The target is a gamma-glutamylcyclotransferase AIG2-like domain-containing protein from Polyangiaceae, possibly one domain of a longer chain. Its binding site is a surface of helices and loops that mixes hydrophobic, polar and charged side chains.

Target sequence: MTTHEMVLFVYDNLMKGEEQHEWLATARPLGEATTTPEYALVDLGTTGALVQGGLVAVTGELYAIAPAALAALDVHRGHPILHRRAPIRLAGGQEAQAYLLSMEQAAGCRRVREGDWRKRRGAPGAVRARDNSPLVSWAKRRFDPPPR

The starting design is a 71-residue minibinder that cannot be placed on the target with confidence.

Starting sequence: MRMTYFQRLLKKQDKAVEEMKRDGIDEEMAKALIRHHLKKPFDNQIVAYKALIKIFGKEKADELYREVFGE

A model of the two together, with the target as the first chain:
Amino acid sequence: MTTHEMVLFVYDNLMKGEEQHEWLATARPLGEATTTPEYALVDLGTTGALVQGGLVAVTGELYAIAPAALAALDVHRGHPILHRRAPIRLAGGQEAQAYLLSMEQAAGCRRVREGDWRKRRGAPGAVRARDNSPLVSWAKRRFDPPPR
Amino acid sequence: MRMTYFQRLLKKQDKAVEEMKRDGIDEEMAKALIRHHLKKPFDNQIVAYKALIKIFGKEKADELYREVFGE
């Protein structure tokens, strides 16, 4: 590992075989890993989130990732504004970087009780209610003119 | 081929972004959008964040988010 690479722990749709794995195309896989049982995994719909302060050992994968690729992934995940990338503790005693949400951000989100994204059941997130956000409201005012 | 929910959400937001740029959006409206989206499912929060970056640039968008968090 070079002095500039960081070790990233991924636990959701960034894992091998998952939808967003391409973000790690230049990263070097280091194998499977599990956190200490001090976390929780929540299902946000398309993505997951790791939350500190739970009682679950979360299963995932480790990658050695260069600064440029990590910076791009940070923007994609909204670090530090939405997700926060921070050190987490692995079962073997090592640390790795991972994207975290706070307990407040994760409140009301479905827990993945097994701590393994691949074992999540159902996909209630597929039934996302109509987005009534200001952005959507703006779009609706622009797309609800009289028929042409 | 079938797009995922998140991919569909991103496409809808890209279209709205072009209209928002055309119509004009100021910083106070941007902060109102941020406050609203922070109460939505996280996929919507990410899409809103990406939209504000496209409108204001990353530095200004991050500043607006920090201002909302400091309220």
């Amino acid at each position: 590992m070079t002095t500039h690479e960081m070790v990233l722990f991924v636990y959701d749709n960034l894992m091998k075989g998952e939808e967003q794995h391409e973000w790690l195309a230049t990263a070097r896989p280091l194998g499977e890993a599990t956190t200490t049982p001090e976390y929780a995994l929540v299902d946000l719909g398309t993505t997951g989130a790791l939350v500190q302060g739970g009682l679950v050992a979360v299963t995932g994968e480790l990658y050695a990732i260069a600064p440029a690729a990590l910076a791009a992934l940070d923007v994609h995940r909204g670090h530090p504004i939405l997700h926060r990338r921070a050190p987490i503790r692995l079962a073997g005693g090592q640390e790795a970087q991972a994207y975290l949400l706070s307990m407040e951000q994760a409140a009301g989100c479905r827990r993945v009780r097994e701590g393994d994204w691949r074992k999540r059941r159902g996909a209630p997130g597929a039934v996302r209610a109509r987005d009534n956000s200001p952005l959507v409201s703006w779009a609706k005012r622009r797309f609800d003119p009289p028929p042409r | 081929m079938r797009m995922t929910y998140f991919q569909r959400l991103l496409k809808k937001q890209d279209k709205a972004v072009e209209e928002m740029k055309r119509d004009g959006i100021d910083e106070e409206m941007a902060k109102a959008l941020i406050r609203h989206h922070l109460k939505k499912p996280f996929d919507n929060q990410i899409v809103a964040y990406k939209a504000l970056i496209k409108i204001f640039g990353k530095e200004k968008a991050d500043e607006l988010y920090r201002e909302v968090f400091g309220e």

All structures and binding effects here are computed, not measured. Every change is made in the binder, on the best design so far, and each variant is compared with that design.

## Variant 1: positions 42 and 43

With Phe42Ile and Asp43His in helix 3, the binder is predicted to bind worse. The pair removes an aromatic ring and a negative charge, but neither design docks reliably, so contacts cannot explain the loss.

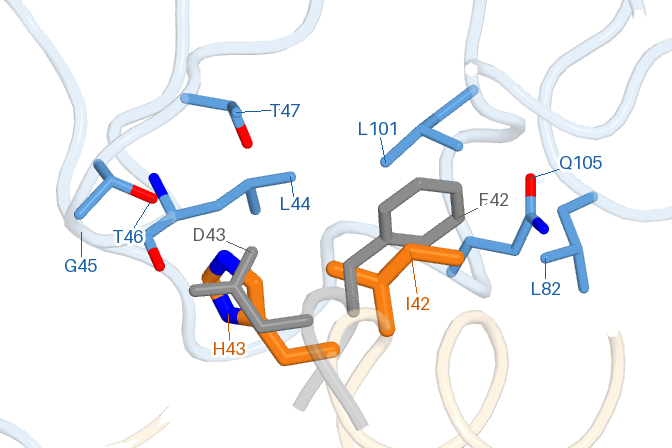
Phe42Ile and Asp43His near target Leu44, Thr46, Thr47 and Leu82, with old side chains gray, new ones orange and target residues blue. These views use one predicted model apiece and draw its polar contacts as dashes; a bond that most other predictions lack is treated as absent in the text.

## Variant 2: positions 33, 40 and 45

Leu33Thr in helix 2, Lys40Thr in the following loop and Gln45Phe in helix 3 together worsen predicted binding. Threonine is less comfortable in a helix than leucine, but with the placement still uncertain, no one change can be blamed.

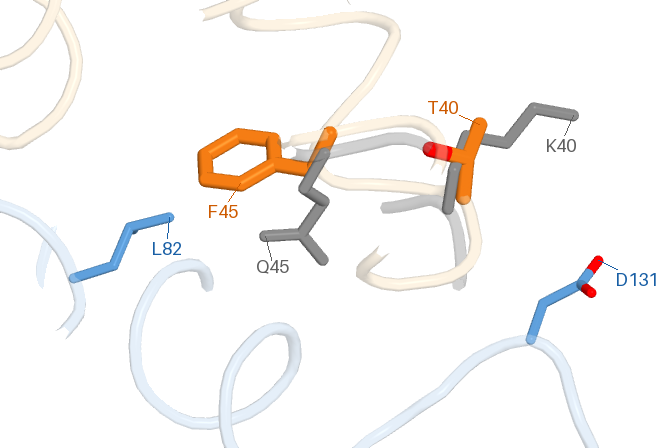
Lys40Thr and Gln45Phe with target Leu82 and Asp131, the old binder overlaid on the new pose.

## Variant 3: positions 20, 25 and 43

The variant carrying Met20Val in helix 1, Ile25Trp in a loop and Asp43Tyr is predicted to bind worse. Adding large aromatic side chains does not produce a dependable interface.

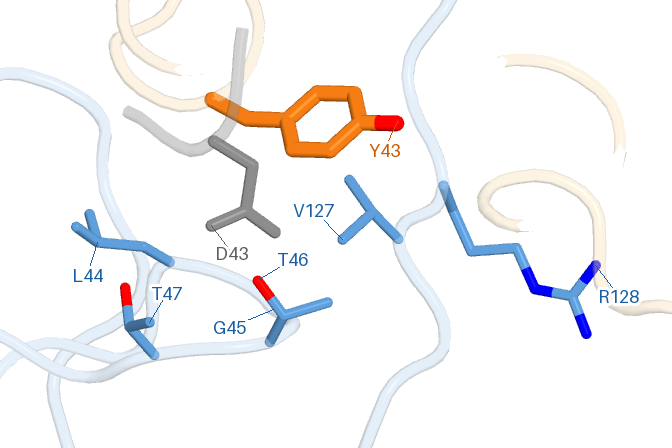
Asp43Tyr near target Leu44, Thr46, Thr47 and Arg128.

## Variant 4: positions 25 and 41

Predicted binding is worse with the loop changes Ile25Val and Pro41Ile. One shortens a hydrophobic side chain and the other frees a backbone that proline restrains. Without a settled complex, the cause remains open.

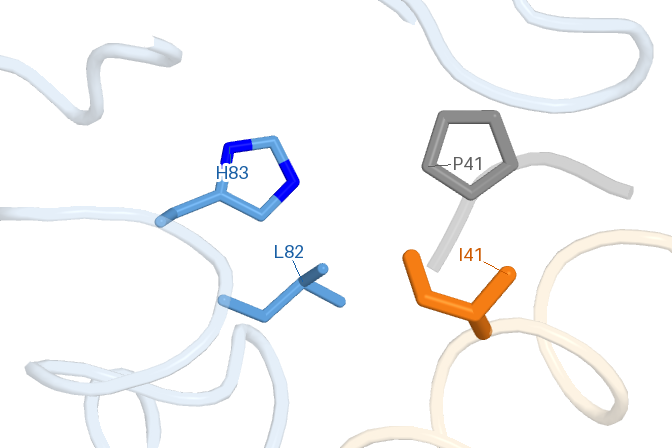
Pro41Ile with target Leu82 and His83, the old binder overlaid on the new pose.

## Variant 5: positions 19 and 43

Combining Glu19Asp in helix 1 with Asp43Tyr gives a design predicted to bind worse. Its position on the target remains unresolved. Each replacement of Asp43 so far accompanies a loss, which hints that aspartate is useful, though it never changes alone.

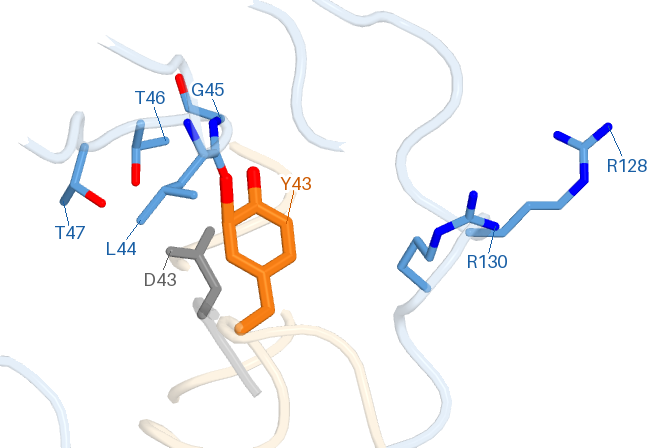
Asp43Tyr beside target Thr46, Thr47, Arg128 and Arg130.

## Variant 6: position 6

Phe6Tyr, in helix 1, leaves predicted binding about the same. The tyrosine rests against the target's His76 and hydrogen-bonds to it. A plausible contact is not enough here, and the starting design stays.

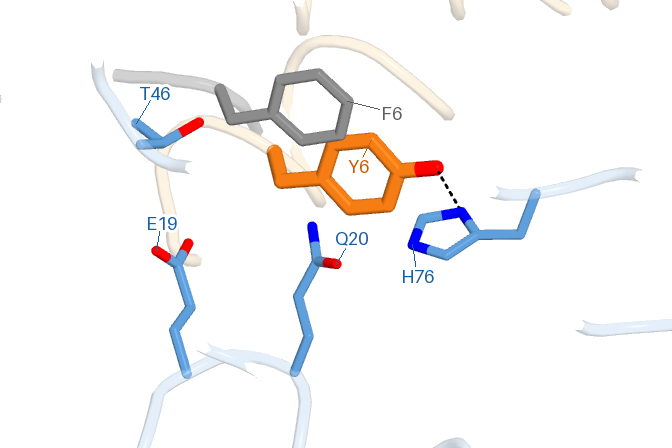
Phe6Tyr near target Glu19, Gln20, Thr46 and His76.

## Variant 7: positions 5, 36 and 46

With Tyr5Phe in helix 1, His36Leu in helix 2 and Ile46Gln in helix 3, the binder is predicted to bind about as well as before. Gln46 lies against the target's Leu82, while Phe5 and Leu36 find no lasting partner. None is retained.

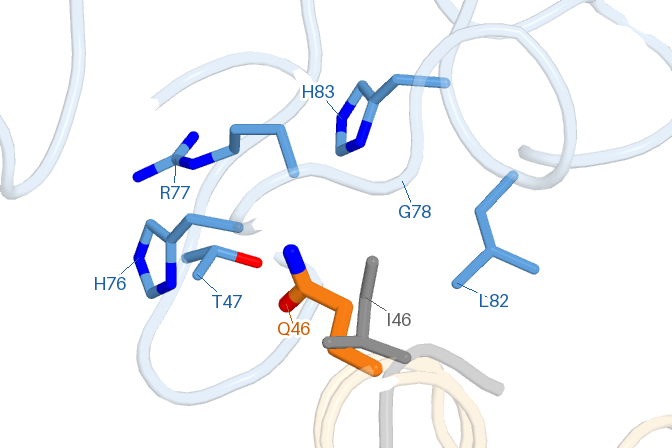
Ile46Gln among target Thr47, Arg77, Leu82 and His83.

## Variant 8: position 49

Tyr49Phe, in helix 3, is predicted to bind worse. Only a hydroxyl is removed, which suggests that this group matters, although neither complex is certain enough to identify its partner.

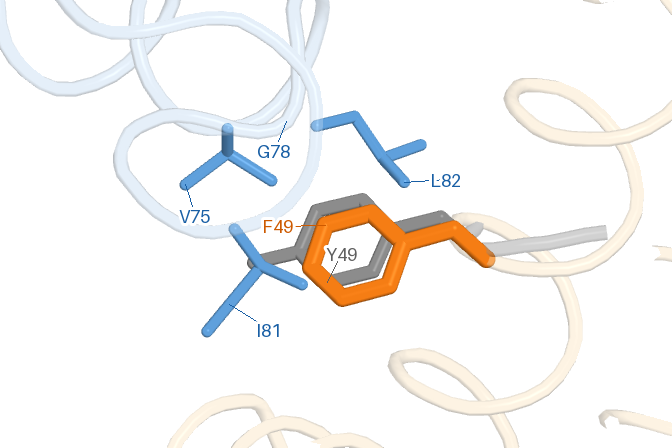
Tyr49Phe with target Val75, Gly78, Ile81 and Leu82.

## Variant 9: positions 5, 46 and 53

Tyr5Arg, Ile46Leu and Ile53Val yield a variant predicted to bind better. The binder now has a defined placement. From helix 3, Leu46 nestles against the target's Arg77 and Leu82, and Val53 meets its Val75. Arg5 only grazes the target's stretch from Arg128 to Asp131. Hydrophobic fit along helix 3 is a likely contributor, though the changes are not separated. All three enter the best design so far.

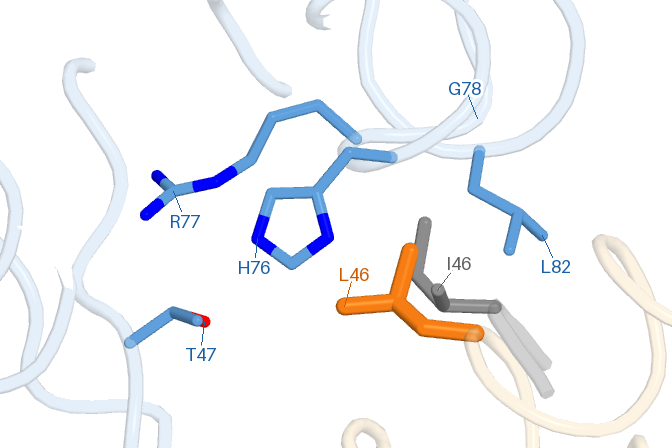
Ile46Leu near target Thr47, Arg77 and Leu82.

## Variant 10: positions 45, 46 and 65

Gln45Asp, Leu46Phe and Tyr65Phe make predicted binding worse, and the placement becomes uncertain again. Previously, Gln45 brushed the target's Leu82, Leu46 sat against its Arg77 and Leu82, and Tyr65, in helix 4, covered its Ile81. A charge or a bulky ring beside that Leu82 may fit poorly, but the lost hydroxyl could also contribute.

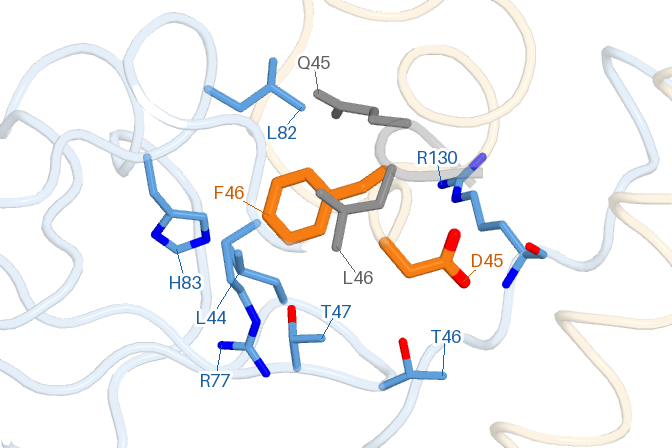
Leu46Phe and Gln45Asp with target Thr47, Arg77, Leu82 and His83.

## Variant 11: positions 6, 46 and 48

Predicted binding is essentially unchanged by Phe6Trp, Leu46Ala and Ala48Val. The binder shifts: Trp6 loses the faint contact of Phe6 with the target's Gln20 and His76, and Ala46 only skims its Leu82. The binder's Val48 reaches the target's Leu135 as its Gln13 leaves that residue. Gains and losses may cancel, and the changes are dropped.

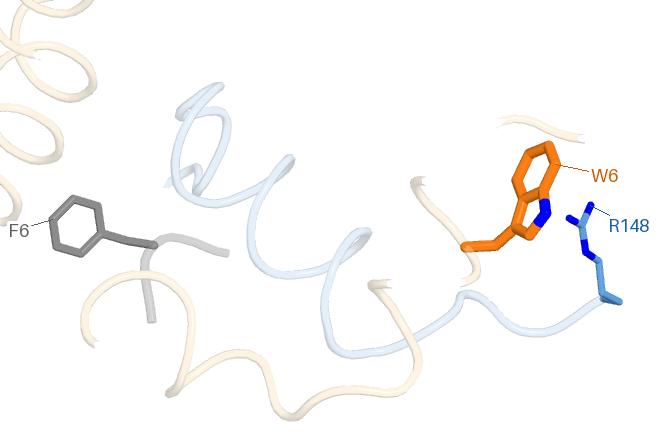
Phe6Trp with target Arg148, the old binder overlaid on the new pose.

## Variant 12: position 50

Lys50Ala, in helix 3, is predicted to bind better. The lysine lay against the target's His76, whereas alanine makes no persistent contact. Elsewhere, the binder's Asp43 gains a hydrogen bond to the target's Thr47, while its Gln13 and Ile25 lose contact with the target's Leu135 and Trp138, respectively. Removing a long, charged side chain may let the helix seat more favorably. Ala50 is carried forward.

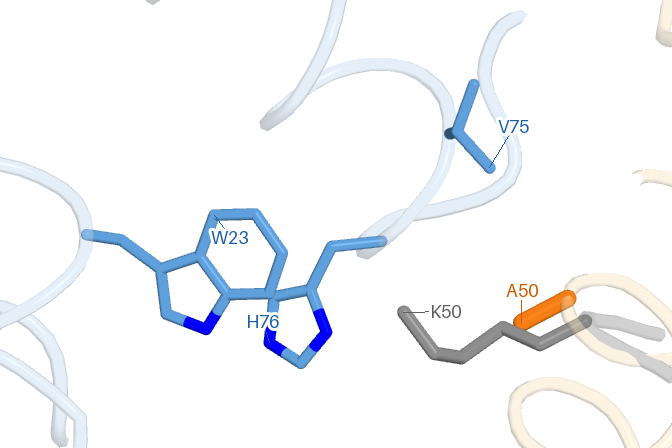
Lys50Ala near target Trp23, Val75 and His76.

## Variant 13: positions 20, 33 and 42

With Met20Leu, Leu33His and Phe42Thr, the binder is predicted to bind far worse. Phe42 had filled a patch formed by the target's Leu44, Leu82, His83 and Leu101, which Thr42 does not engage.

The binder shifts and picks up contacts. Leu20 adds the target's Leu135 to the Trp138 that methionine touched, His33 trades a glancing contact with the target's Arg141 for its Pro134 and Leu135, and Pro41 reaches its Leu101. These do not compensate, and the missing ring is the likeliest cause, though not an isolated one.

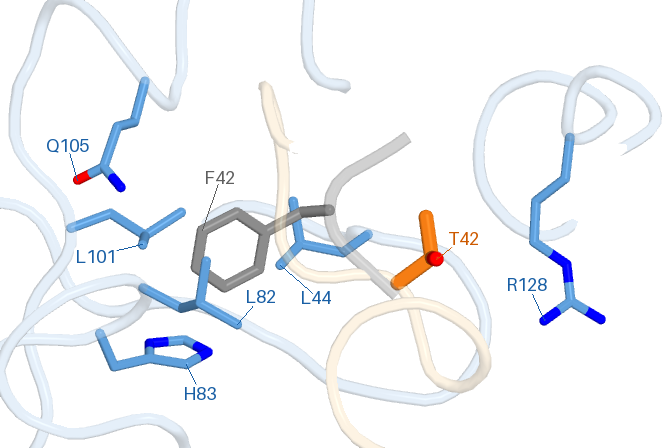
Phe42Thr facing target Leu44, Leu82, His83 and Leu101.

## Variant 14: position 41

Pro41Thr makes no appreciable difference to predicted binding. Neither side chain holds a contact with the target, consistent with a tolerant loop position. Proline stays.

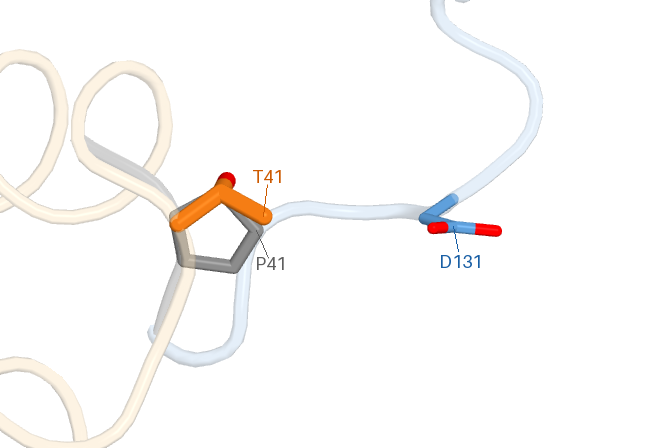
Pro41Thr with target Asp131.

## Variant 15: positions 23, 36 and 65

Asp23Trp, His36Arg and Tyr65Gly produce a design predicted to bind far worse. It no longer docks reliably. Asp23, in helix 1, had leaned on the target's Trp138 and formed a salt bridge with its Arg142, which tryptophan cannot do. Glycine removes the ring that covered the target's Ile81 and may loosen helix 4. His36 had no regular partner, making the other changes the stronger suspects.

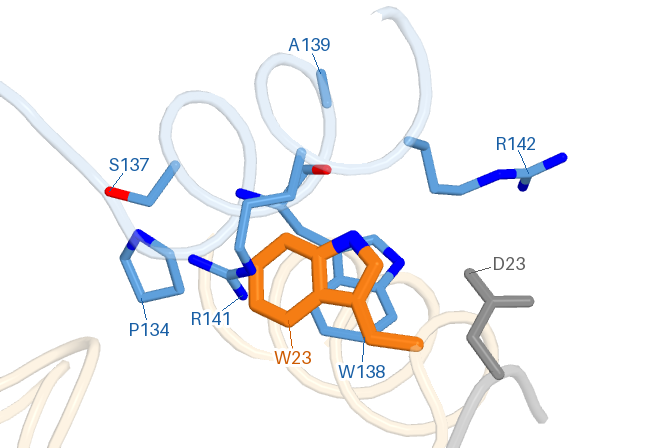
Asp23Trp near target Trp138, Arg141 and Arg142, the variant overlaid on the earlier design's pose.

## Variant 16: positions 36, 42 and 46

Predicted binding is far worse after His36Leu, Phe42Arg and Leu46Ile. No dependable placement survives. His36 was not engaged, but Phe42 and Leu46 both pressed on the target's Leu82. Arginine's charge seems ill suited to that largely hydrophobic patch, though the isoleucine could equally be responsible.

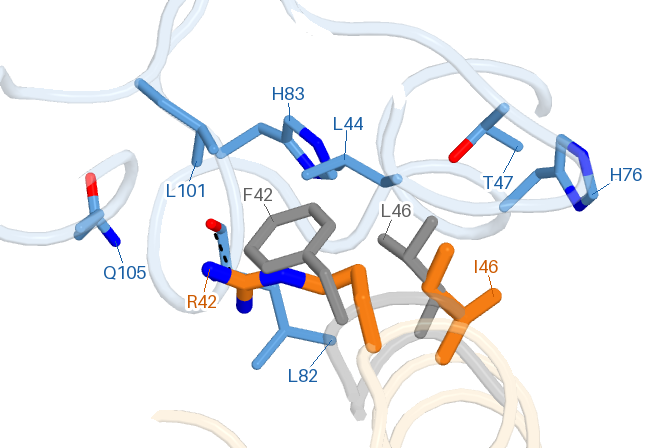
Phe42Arg and Leu46Ile with target Leu44, Leu82, His83 and Leu101.

## Variant 17: position 51

The Ala51Trp variant is predicted to bind about the same. On helix 3, alanine lightly touched the target's Pro134, and tryptophan lies against its Leu135. There appears to be room for bulk but no reward for it, so alanine remains.

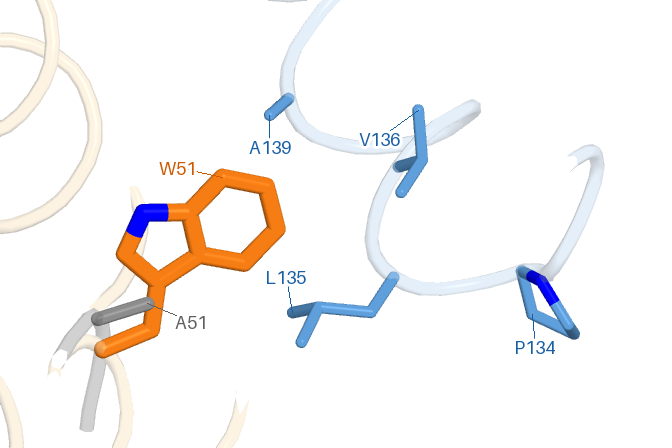
Ala51Trp beside target Pro134, Leu135 and Val136.

## Variant 18: position 46

Leu46Ile alone is predicted to bind far worse. Leucine's close contact with the target's Arg77 and Leu82 gives way to glancing contacts with its Thr47, His76 and Leu82. The two side chains are isomers, so shape is the probable explanation: isoleucine branches next to the backbone and may obstruct seating of the helix. Lost contact alone explains less, since alanine was tolerated alongside other changes in variant 11. The result also suggests that Leu46 contributed to the gain in variant 9.

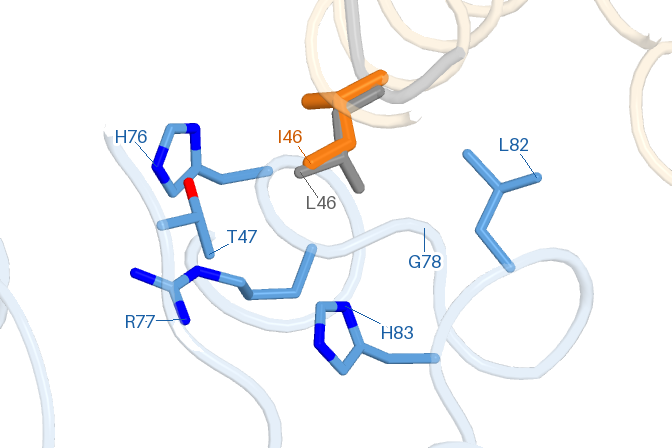
Leu46Ile among target Thr47, His76, Arg77 and Leu82.

## Variant 19: positions 6 and 36

With Phe6Tyr and His36Gln, the binder is predicted to bind far better. Phe6 had rested on the target's Gln20 and His76. Tyr6 lies along its Glu19, Gln20 and Glu22 and hydrogen-bonds to its Trp23, while the binder's Leu46 gains contact with the target's Thr47.

Position 36 has no steady partner before or after, so tyrosine, whose hydroxyl suits this polar surface, is the more plausible source of the gain, although glutamine could act indirectly. Phe6Tyr was neutral in the starting design, so its value may depend on the surrounding changes. Both changes are kept.

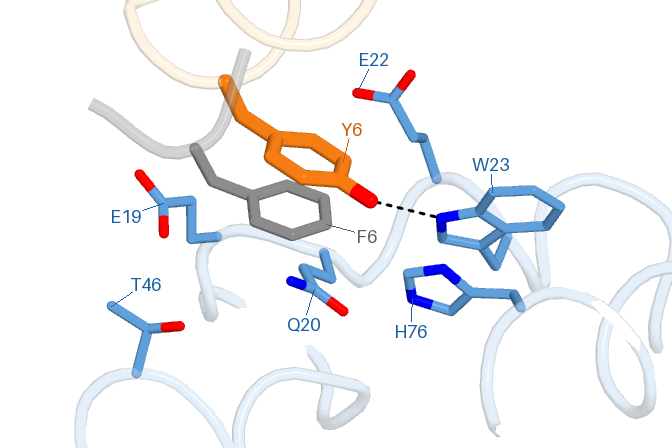
Phe6Tyr with target Glu19, Gln20, Glu22 and Trp23.

## What the target favors

Variant 19 is the best design overall. It carries Tyr5Arg, Phe6Tyr, His36Gln, Ile46Leu, Lys50Ala and Ile53Val, has a confidently modelled interface, and is predicted to bind far better than the start.

Final sequence: MRMTRYQRLLKKQDKAVEEMKRDGIDEEMAKALIRQHLKKPFDNQLVAYAALVKIFGKEKADELYREVFGE

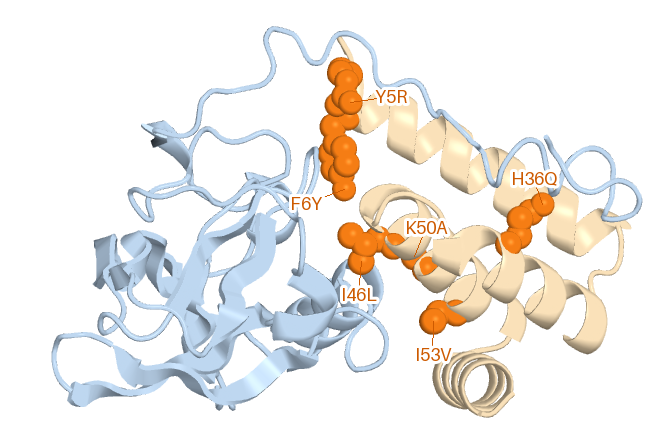
The final complex, with the target pale blue, the binder pale orange and side chains that differ from the start as orange spheres.

The predictions favor a hydrophobic center on helix 3: an aromatic Phe42 against the target's Leu44, Leu82, His83 and Leu101, leucine at 46 against its Thr47, Arg77 and Leu82, and a compact Val53 against its Val75. Polar groups accompany these. Asp43 hydrogen-bonds to the target's Thr46 and Thr47, while Tyr49 spans its Val75, Gly78, Ile81 and Leu82 and hydrogen-bonds to the backbone of its His79, perhaps explaining the cost of phenylalanine there. Position 50 does better with alanine than lysine.

Around this center, the modelled interface pairs Tyr6 with the target's Trp23 and Arg5, through a salt bridge, with its Glu19. The binder's Met20, Ile25, Met29, Leu33 and Ala51 cover the target's Leu135, Trp138 and Phe143. From helix 4, Asp62, Tyr65, Arg66 and Phe69 surround the target's Ile81, and Lys58 hydrogen-bonds to the backbone of its His79. Most of these outer contacts are not tested individually.

The predictions argue most clearly against isoleucine at binder position 46 and against removing the hydroxyl of Tyr49. On the weaker evidence of combined changes, they also disfavor a small polar or charged residue at 42, a ring in place of Asp23 or Asp43, and loss of Tyr65.